The target is a MurR/RpiR family transcriptional regulator from Shinella, possibly just one domain of it. The site we look at is a mostly helical surface with both charged and nonpolar side chains.

Here is the target: MEQPRDLAALKSAIASRLIALSDHHHRIARVAFERPEVIAFGTASSVAALFAVSPSTVIRLTKALGFVRFRDFRTLFREHLRRAAAGRRAIL

And here is our starting nanobody, numbered straight along its chain: EVQLVESGGGVVQPGGSLRLSCVASRISFSSDFMAWYRQTPGNQRDWLATISKTGLKIYADSVKGRFTVSRDNAKNTVYLQMNSLRPEDTALYYCRDENNEYWGQGTLVTVSS

Here is the predicted structure of the unmutated complex.
């Protein structure tokens, strides 16, 4: 099990070359880090459509990143957004 | 056990406005993320907007600038204000508790001349 625990760990694993990505996979990852909602509230099909790739390409990306299912990959982004929202509103 | 009840759907002309409501059970409304989706026949449900418990609002590109999500935590209600409606916005609209993965029954919006 090499599933990253959070978005920072995933970003670090890519940057340190622990995960080698194709050009298509790099494009998807870049947008995912800039706009986490694309993954958090998407499907393999909706993400594939956005990048003009097949859904199987998106599934291969999620497995290359260490996730068993797209749902597990998506959960990491939902948790990221949840933490960002809590930090922004922590003074309430 | 969560129930989500959408309402406010109807028939409007292009350029019109409509406000949808989603009333949640007490347990569901403790969830951080509540969302709106829509579905046309033969297609998957498309994500439109998400609102966090603390007021963070996130929109799909297709509705950004036209739709506004809001919530009233005291009333356990989430709203979707839809402006500048187009025929392609015709769909069954659902709210969802994203943390517990519960769906409402849907409310139909028809945009036609």
């Amino acid at each position: 099990m090499e599933q990253p625990r959070d978005l920072a760990a995933l970003k670090s694993a890519i940057a340190s070359r622990l995960i080698a990505l194709s050009d298509h996979h790099h494009r998807i990852a870049r947008v995912a880090f800039e706009r986490p909602e694309v993954i958090a509230f998407g499907t393999a099909s909706s993400v594939a459509a956005l990048f003009a790739v097949s859904p199987s390409t998106v599934i291969r990306l999620t497995k290359a990143l260490g996730f068993v299912r797209f749902r597990d990959f998506r959960t990491l982004f939902r948790e990221h957004l949840r933490r960002a929202a809590a930090g922004r509103r922590a003074i309430l | 056990e969560v129930q989500l009840v959408e309402s406010g759907g109807g028939v409007v002309q292009p350029g019109g406005s409509l406000r949808l409501s989603c009333v949640a059970s007490r347990i569901s409304f403790s969830s951080d993320f509540m969302a709106w989706y829509r579905q046309t026949p033969g297609n998957q449900r498309d994500w439109l907007a998400t609102i966090s418990k603390t007021g963070l609002k996130i929109y799909a590109d297709s509705v950004k600038g036209r739709f506004t999500v809001s919530r009233d935590n005291a009333k356990n209600t989430v709203y979707l204000q839809m402006n500048s409606l187009r025929p392609e916005d015709t769909a069954l609209y659902y709210c969802r508790d994203e943390n517990n993965e519960y769906w409402g029954q849907g409310t139909l919006v028809t945009v036609s001349s």

All structures and binding effects here are predicted by computer, and none has been measured. We compare each variant with the template, the best design so far.

## Variant 1: position 33

We begin in CDR1 with F to L at position 33, and computed binding goes down. An aromatic ring becomes a smaller, branched side chain, but neither design can be placed reliably on the target, so contacts cannot tell us why.

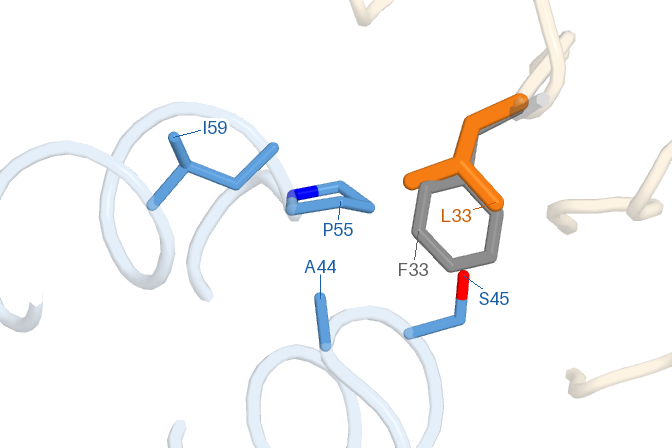
F to L at position 33 near target A44, S45, P55 and I59, with the old binder overlaid on the new pose, the old side chain gray, the new one orange and the target's residues blue. Here and below, any dashes link polar atoms that lie close in one sampled model; the text counts only contacts that most of the models share.

## Variant 2: positions 33 and 101

F to Y at position 33, with E to T at position 101 in CDR3, is predicted to weaken binding. The ring gains a hydroxyl and CDR3 loses a charge, but the placement stays too uncertain to interpret.

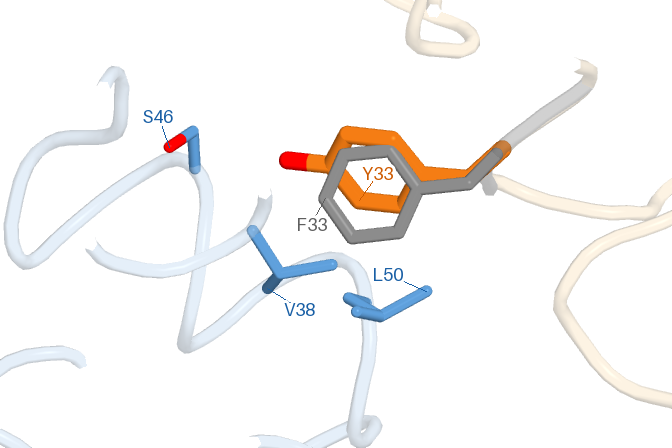
F to Y at position 33 in an overlay with target V38, S46 and L50.

## Variant 3: position 32

With D to N at position 32, the modelled interaction gets weaker. This removes a negative charge from CDR1 while preserving shape; again, we have no dependable contacts.

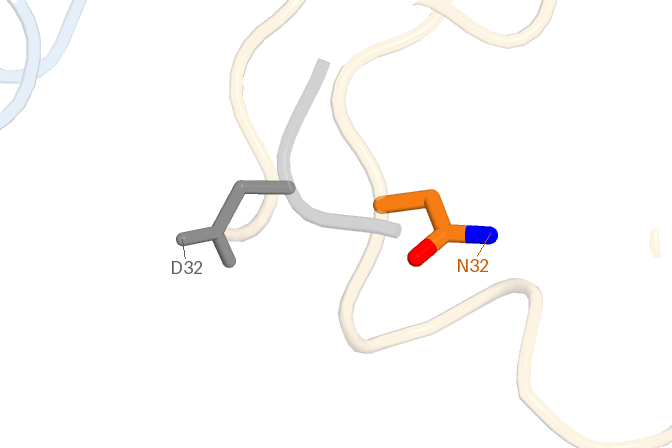
D to N at position 32 in an overlay, with no target residue near enough to draw.

## Variant 4: positions 33 and 96

F to I at position 33 and R to D at position 96 are together predicted to be harmful. We lose the ring and reverse a CDR3 charge, and the docking remains unresolved.

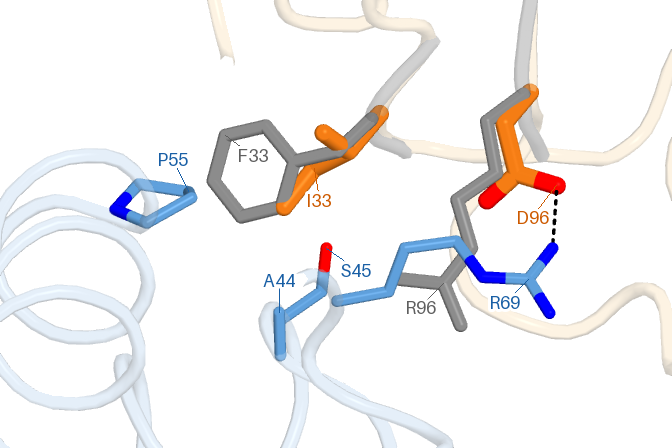
F to I at position 33 and R to D at position 96 in an overlay with target A44, S45, P55 and R69.

## Variant 5: positions 32, 54 and 98

Now take D to G at position 32, T to V at position 54 and E to K at position 98. This is expected to be a weaker binder. All three CDRs change, with no trustworthy interface to explain the result.

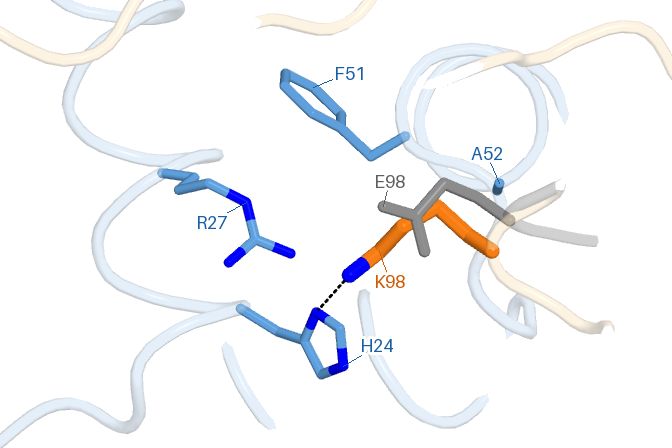
E to K at position 98 in an overlay with target H24, R27, F51 and A52.

## Variant 6: positions 58 and 99

With I to Y at position 58 and N to D at position 99, the modelled interaction gets much stronger. We now have a well-defined complex. In CDR2, Y58 rests against target E37 and L81, while in CDR3, D99 forms a salt bridge with target R82. A broad ring and a complementary charge plausibly anchor the binder, though we cannot divide the credit. This becomes the template.

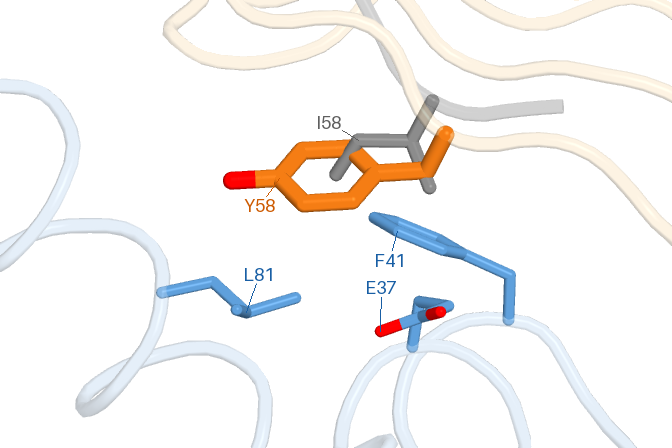
I to Y at position 58, with target E37, F41 and L81.

## Variant 7: positions 33 and 99

F to M at position 33, plus D to T at position 99, makes computed binding go down. Methionine still lies against target F41, L81 and R82, as the ring did. Neutral threonine only grazes R82, so the missing salt bridge is a likely cost, although methionine may also fit less well.

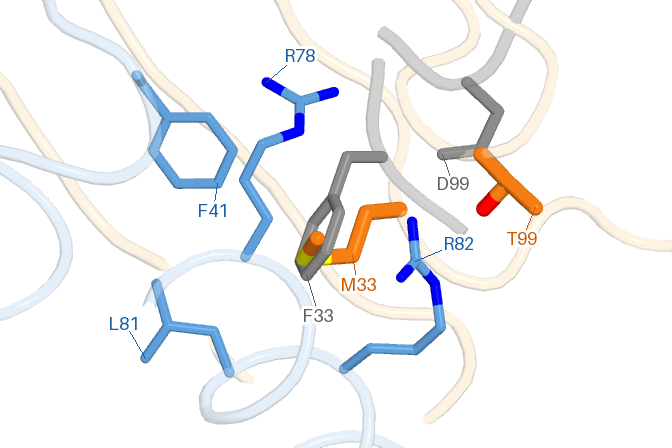
F to M at position 33 and D to T at position 99, with target F41, R78, L81 and R82.

## Variant 8: positions 52 and 56

In CDR2, S to L at position 52 and L to Y at position 56 are predicted to strengthen binding. Serine brushed target A85; leucine brushes both A85 and L81. Y56 keeps the old leucine's contact with target R88 but gives up A85. Elsewhere, binder F33 gains contact with target R78, and binder T54 loses its hydrogen bond to the A85 backbone. A ring can lie well along an arginine, which may contribute. We carry both mutations forward.

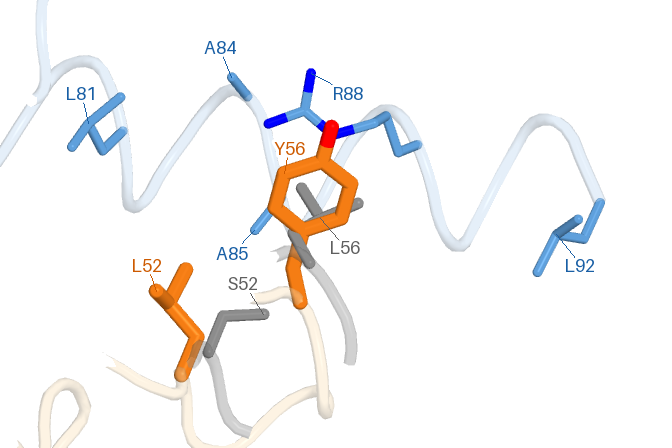
L to Y at position 56 and S to L at position 52, with target L81, A85 and R88.

## Variant 9: positions 33 and 56

F to K at position 33 and Y to K at position 56 give what is expected to be a far weaker binder. F33 sat against target F41, R78, L81 and R82, and Y56 against R88. With lysines there, the model no longer settles on a placement. Trading rings for positive charges beside arginines probably costs packing and adds repulsion.

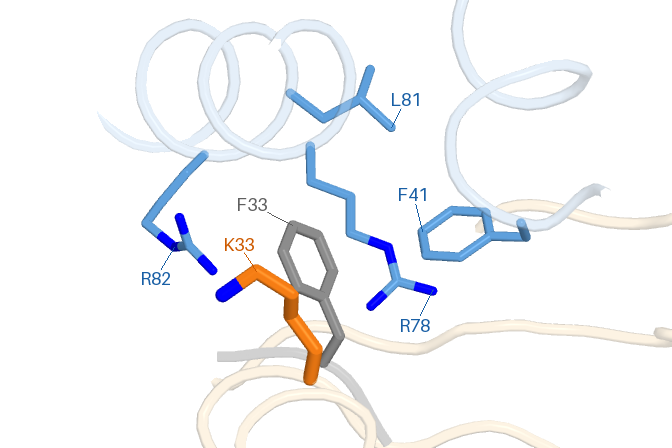
F to K at position 33, overlaid on the template's pose with target F41, R78, L81 and R82.

## Variant 10: position 53

K to D at position 53, in CDR2, sends computed binding sharply down. Neither side chain holds a lasting contact with the target. Binder T54 gains contact with target A85, but binder D32 loses its packing and salt bridge with target R82, and binder F33 loses target R78. The cost may therefore be indirect, with the new acid finding no partner to compensate.

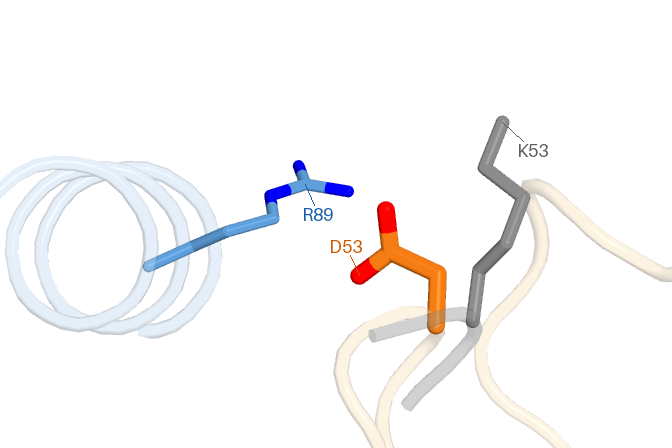
K to D at position 53, with target R89.

## Variant 11: positions 32 and 101

D to N at position 32 with E to D at position 101 is predicted to be very harmful. D32 lay against target R82 and paired with its charge; asparagine hardly reaches it. E101 paired with target R71, and the shorter aspartate has no stable partner. Both charge and reach seem to matter here.

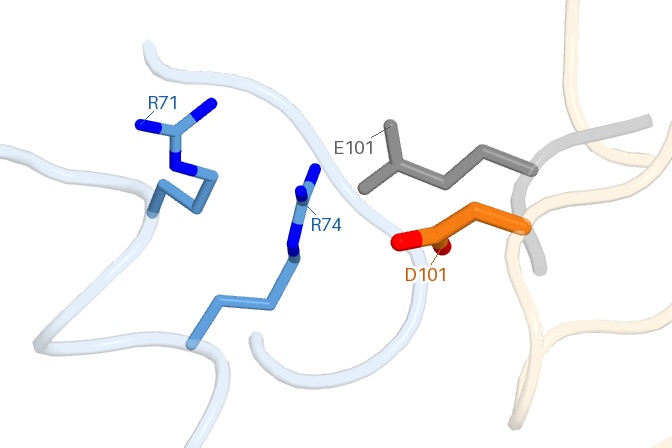
E to D at position 101, with target R71 and R74.

## Variant 12: positions 56 and 96

After Y to T at position 56 and R to F at position 96, the modelled interaction gets much weaker. Where tyrosine leaned on target R88, small threonine only skims A85 and R88. Replacing R96 removes a positive charge near target R78, but phenylalanine finds no firm contact, and binder E98 loses its backbone hydrogen bond to R78. Any relief from repulsion is apparently outweighed.

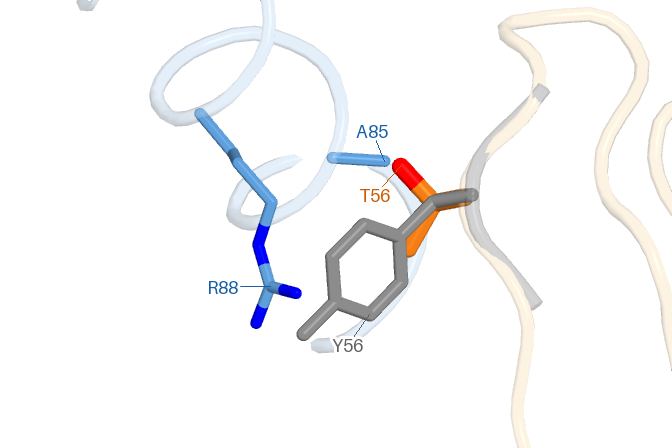
Y to T at position 56, with target A85 and R88.

## Variant 13: positions 33 and 58

F to L at position 33 and Y to D at position 58 are predicted to weaken binding greatly. Both rings touched target L81, and without them the complex becomes uncertain. Aspartate would also bring a negative charge toward target E37, where tyrosine rested, a likely mismatch.

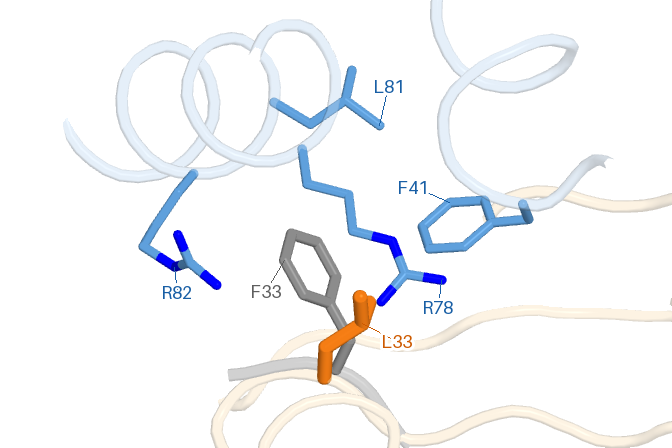
F to L at position 33, overlaid on the template's pose with target F41, R78, L81 and R82.

## Variant 14: positions 32 and 96

For D to E at position 32 and R to L at position 96, computed binding goes down steeply. Glutamate still touches target R82 but loses aspartate's salt bridge, suggesting that geometry matters as well as charge. Leucine removes R96's like-charge encounter with target R78 without making a lasting contact.

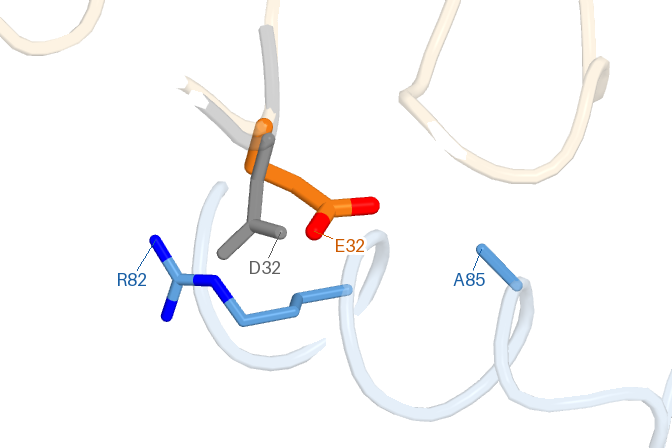
D to E at position 32, with target R82 and A85.

## Variant 15: positions 33, 50 and 99

We combine F to M at position 33, T to V at position 50 and D to N at position 99, and this is expected to be a weaker binder. M33 loses target L81, V50 touches target F41 as threonine did, and N99 offers target R82 a hydrogen bond instead of a salt bridge. Binder Y56 gains target R89 and A90, but binder E98 loses its packing and backbone hydrogen bond with R78. The losses seem to dominate.

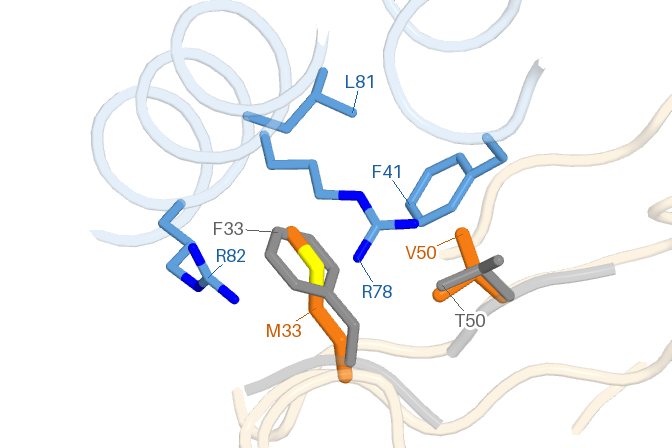
F to M at position 33 and T to V at position 50, with target F41, R78, L81 and R82.

## Variant 16: position 98

E to I at position 98, in CDR3, is predicted to be helpful. Glutamate met target R78 through packing, a salt bridge and a backbone hydrogen bond. Isoleucine keeps only the packing but also reaches target F41, and the binder's framework Y37 gains a hydrogen bond to the F41 backbone. Nonpolar contact here appears to be worth more than the charge pair. I98 joins the template.

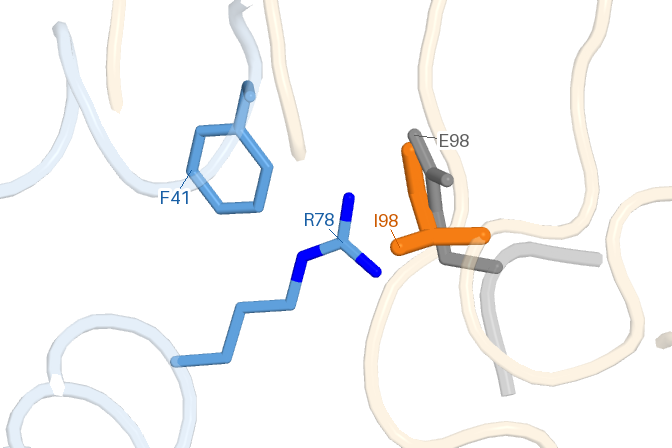
E to I at position 98, with target F41 and R78.

## Variant 17: positions 29, 53 and 54

With F to V at position 29, K to D at position 53 and T to D at position 54, computed binding goes up. Position 29 has no lasting target contact either way. D53, unlike lysine, forms salt bridges with target R82 and R89. D54 keeps threonine's contact with R89, adds target A85 and pairs with R88.

Elsewhere, binder S31 gains a backbone hydrogen bond to R82, and binder E101 pairs with target R78, while binder R96 comes near the like charge of target R74. As in variant 10, binder D32 loses R82 and F33 loses R78. This time D53 has partners, perhaps because the accompanying mutations or I98 reposition the loops. We keep all three mutations.

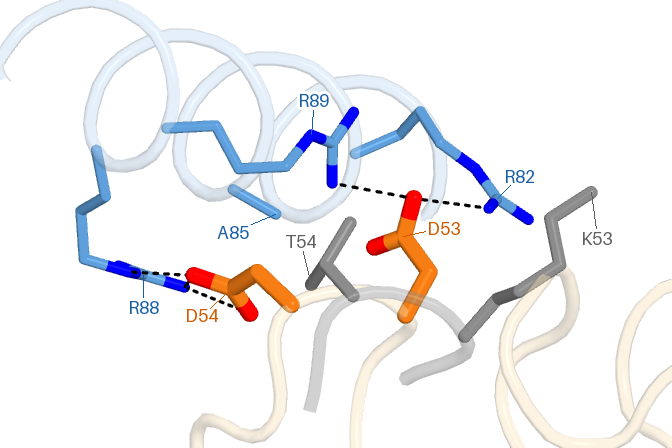
T to D at position 54 and K to D at position 53, with target R82, A85, R88 and R89.

## What the target wants

Variant 17 is the best design overall, with a confidently modelled interface, and is expected to be a far stronger binder than our starting point.

Its sequence is: EVQLVESGGGVVQPGGSLRLSCVASRISVSSDFMAWYRQTPGNQRDWLATILDDGYKYYADSVKGRFTVSRDNAKNTVYLQMNSLRPEDTALYYCRDIDNEYWGQGTLVTVSS

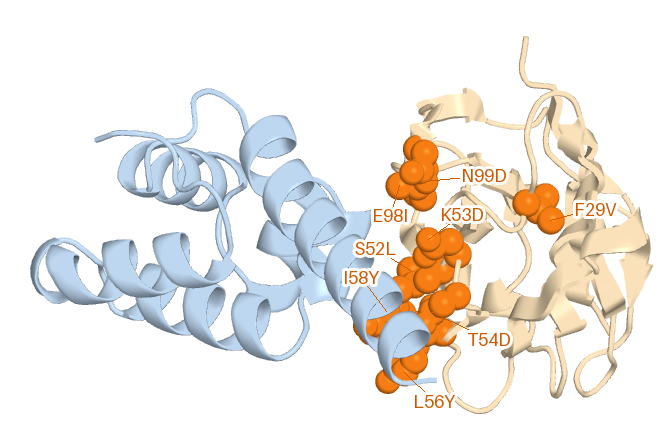
The whole final complex, with the target pale blue, the binder pale orange and side chains that differ from the start as orange spheres.

The predictions favor aromatic and nonpolar side chains over target F41 and L81: binder F33, Y58 and I98, supported by W47 and T50. They also favor a ring at binder position 56, against target R88.

Around that core, they favor acids that can reach the target's arginines: binder D99 for R82, D53 for R82 and R89, D54 for R88, and E101 for R78. The framework adds hydrogen bonds from Y37 and Q44, and a salt bridge from D61 to target R35.

They argue against replacing the binder's rings with lysines or smaller side chains, or neutralizing D99, although that evidence comes mostly from combined mutations. Nor do they favor acids everywhere: isoleucine is preferred at position 98, and D53 appears useful only when its surroundings let it pair with arginine.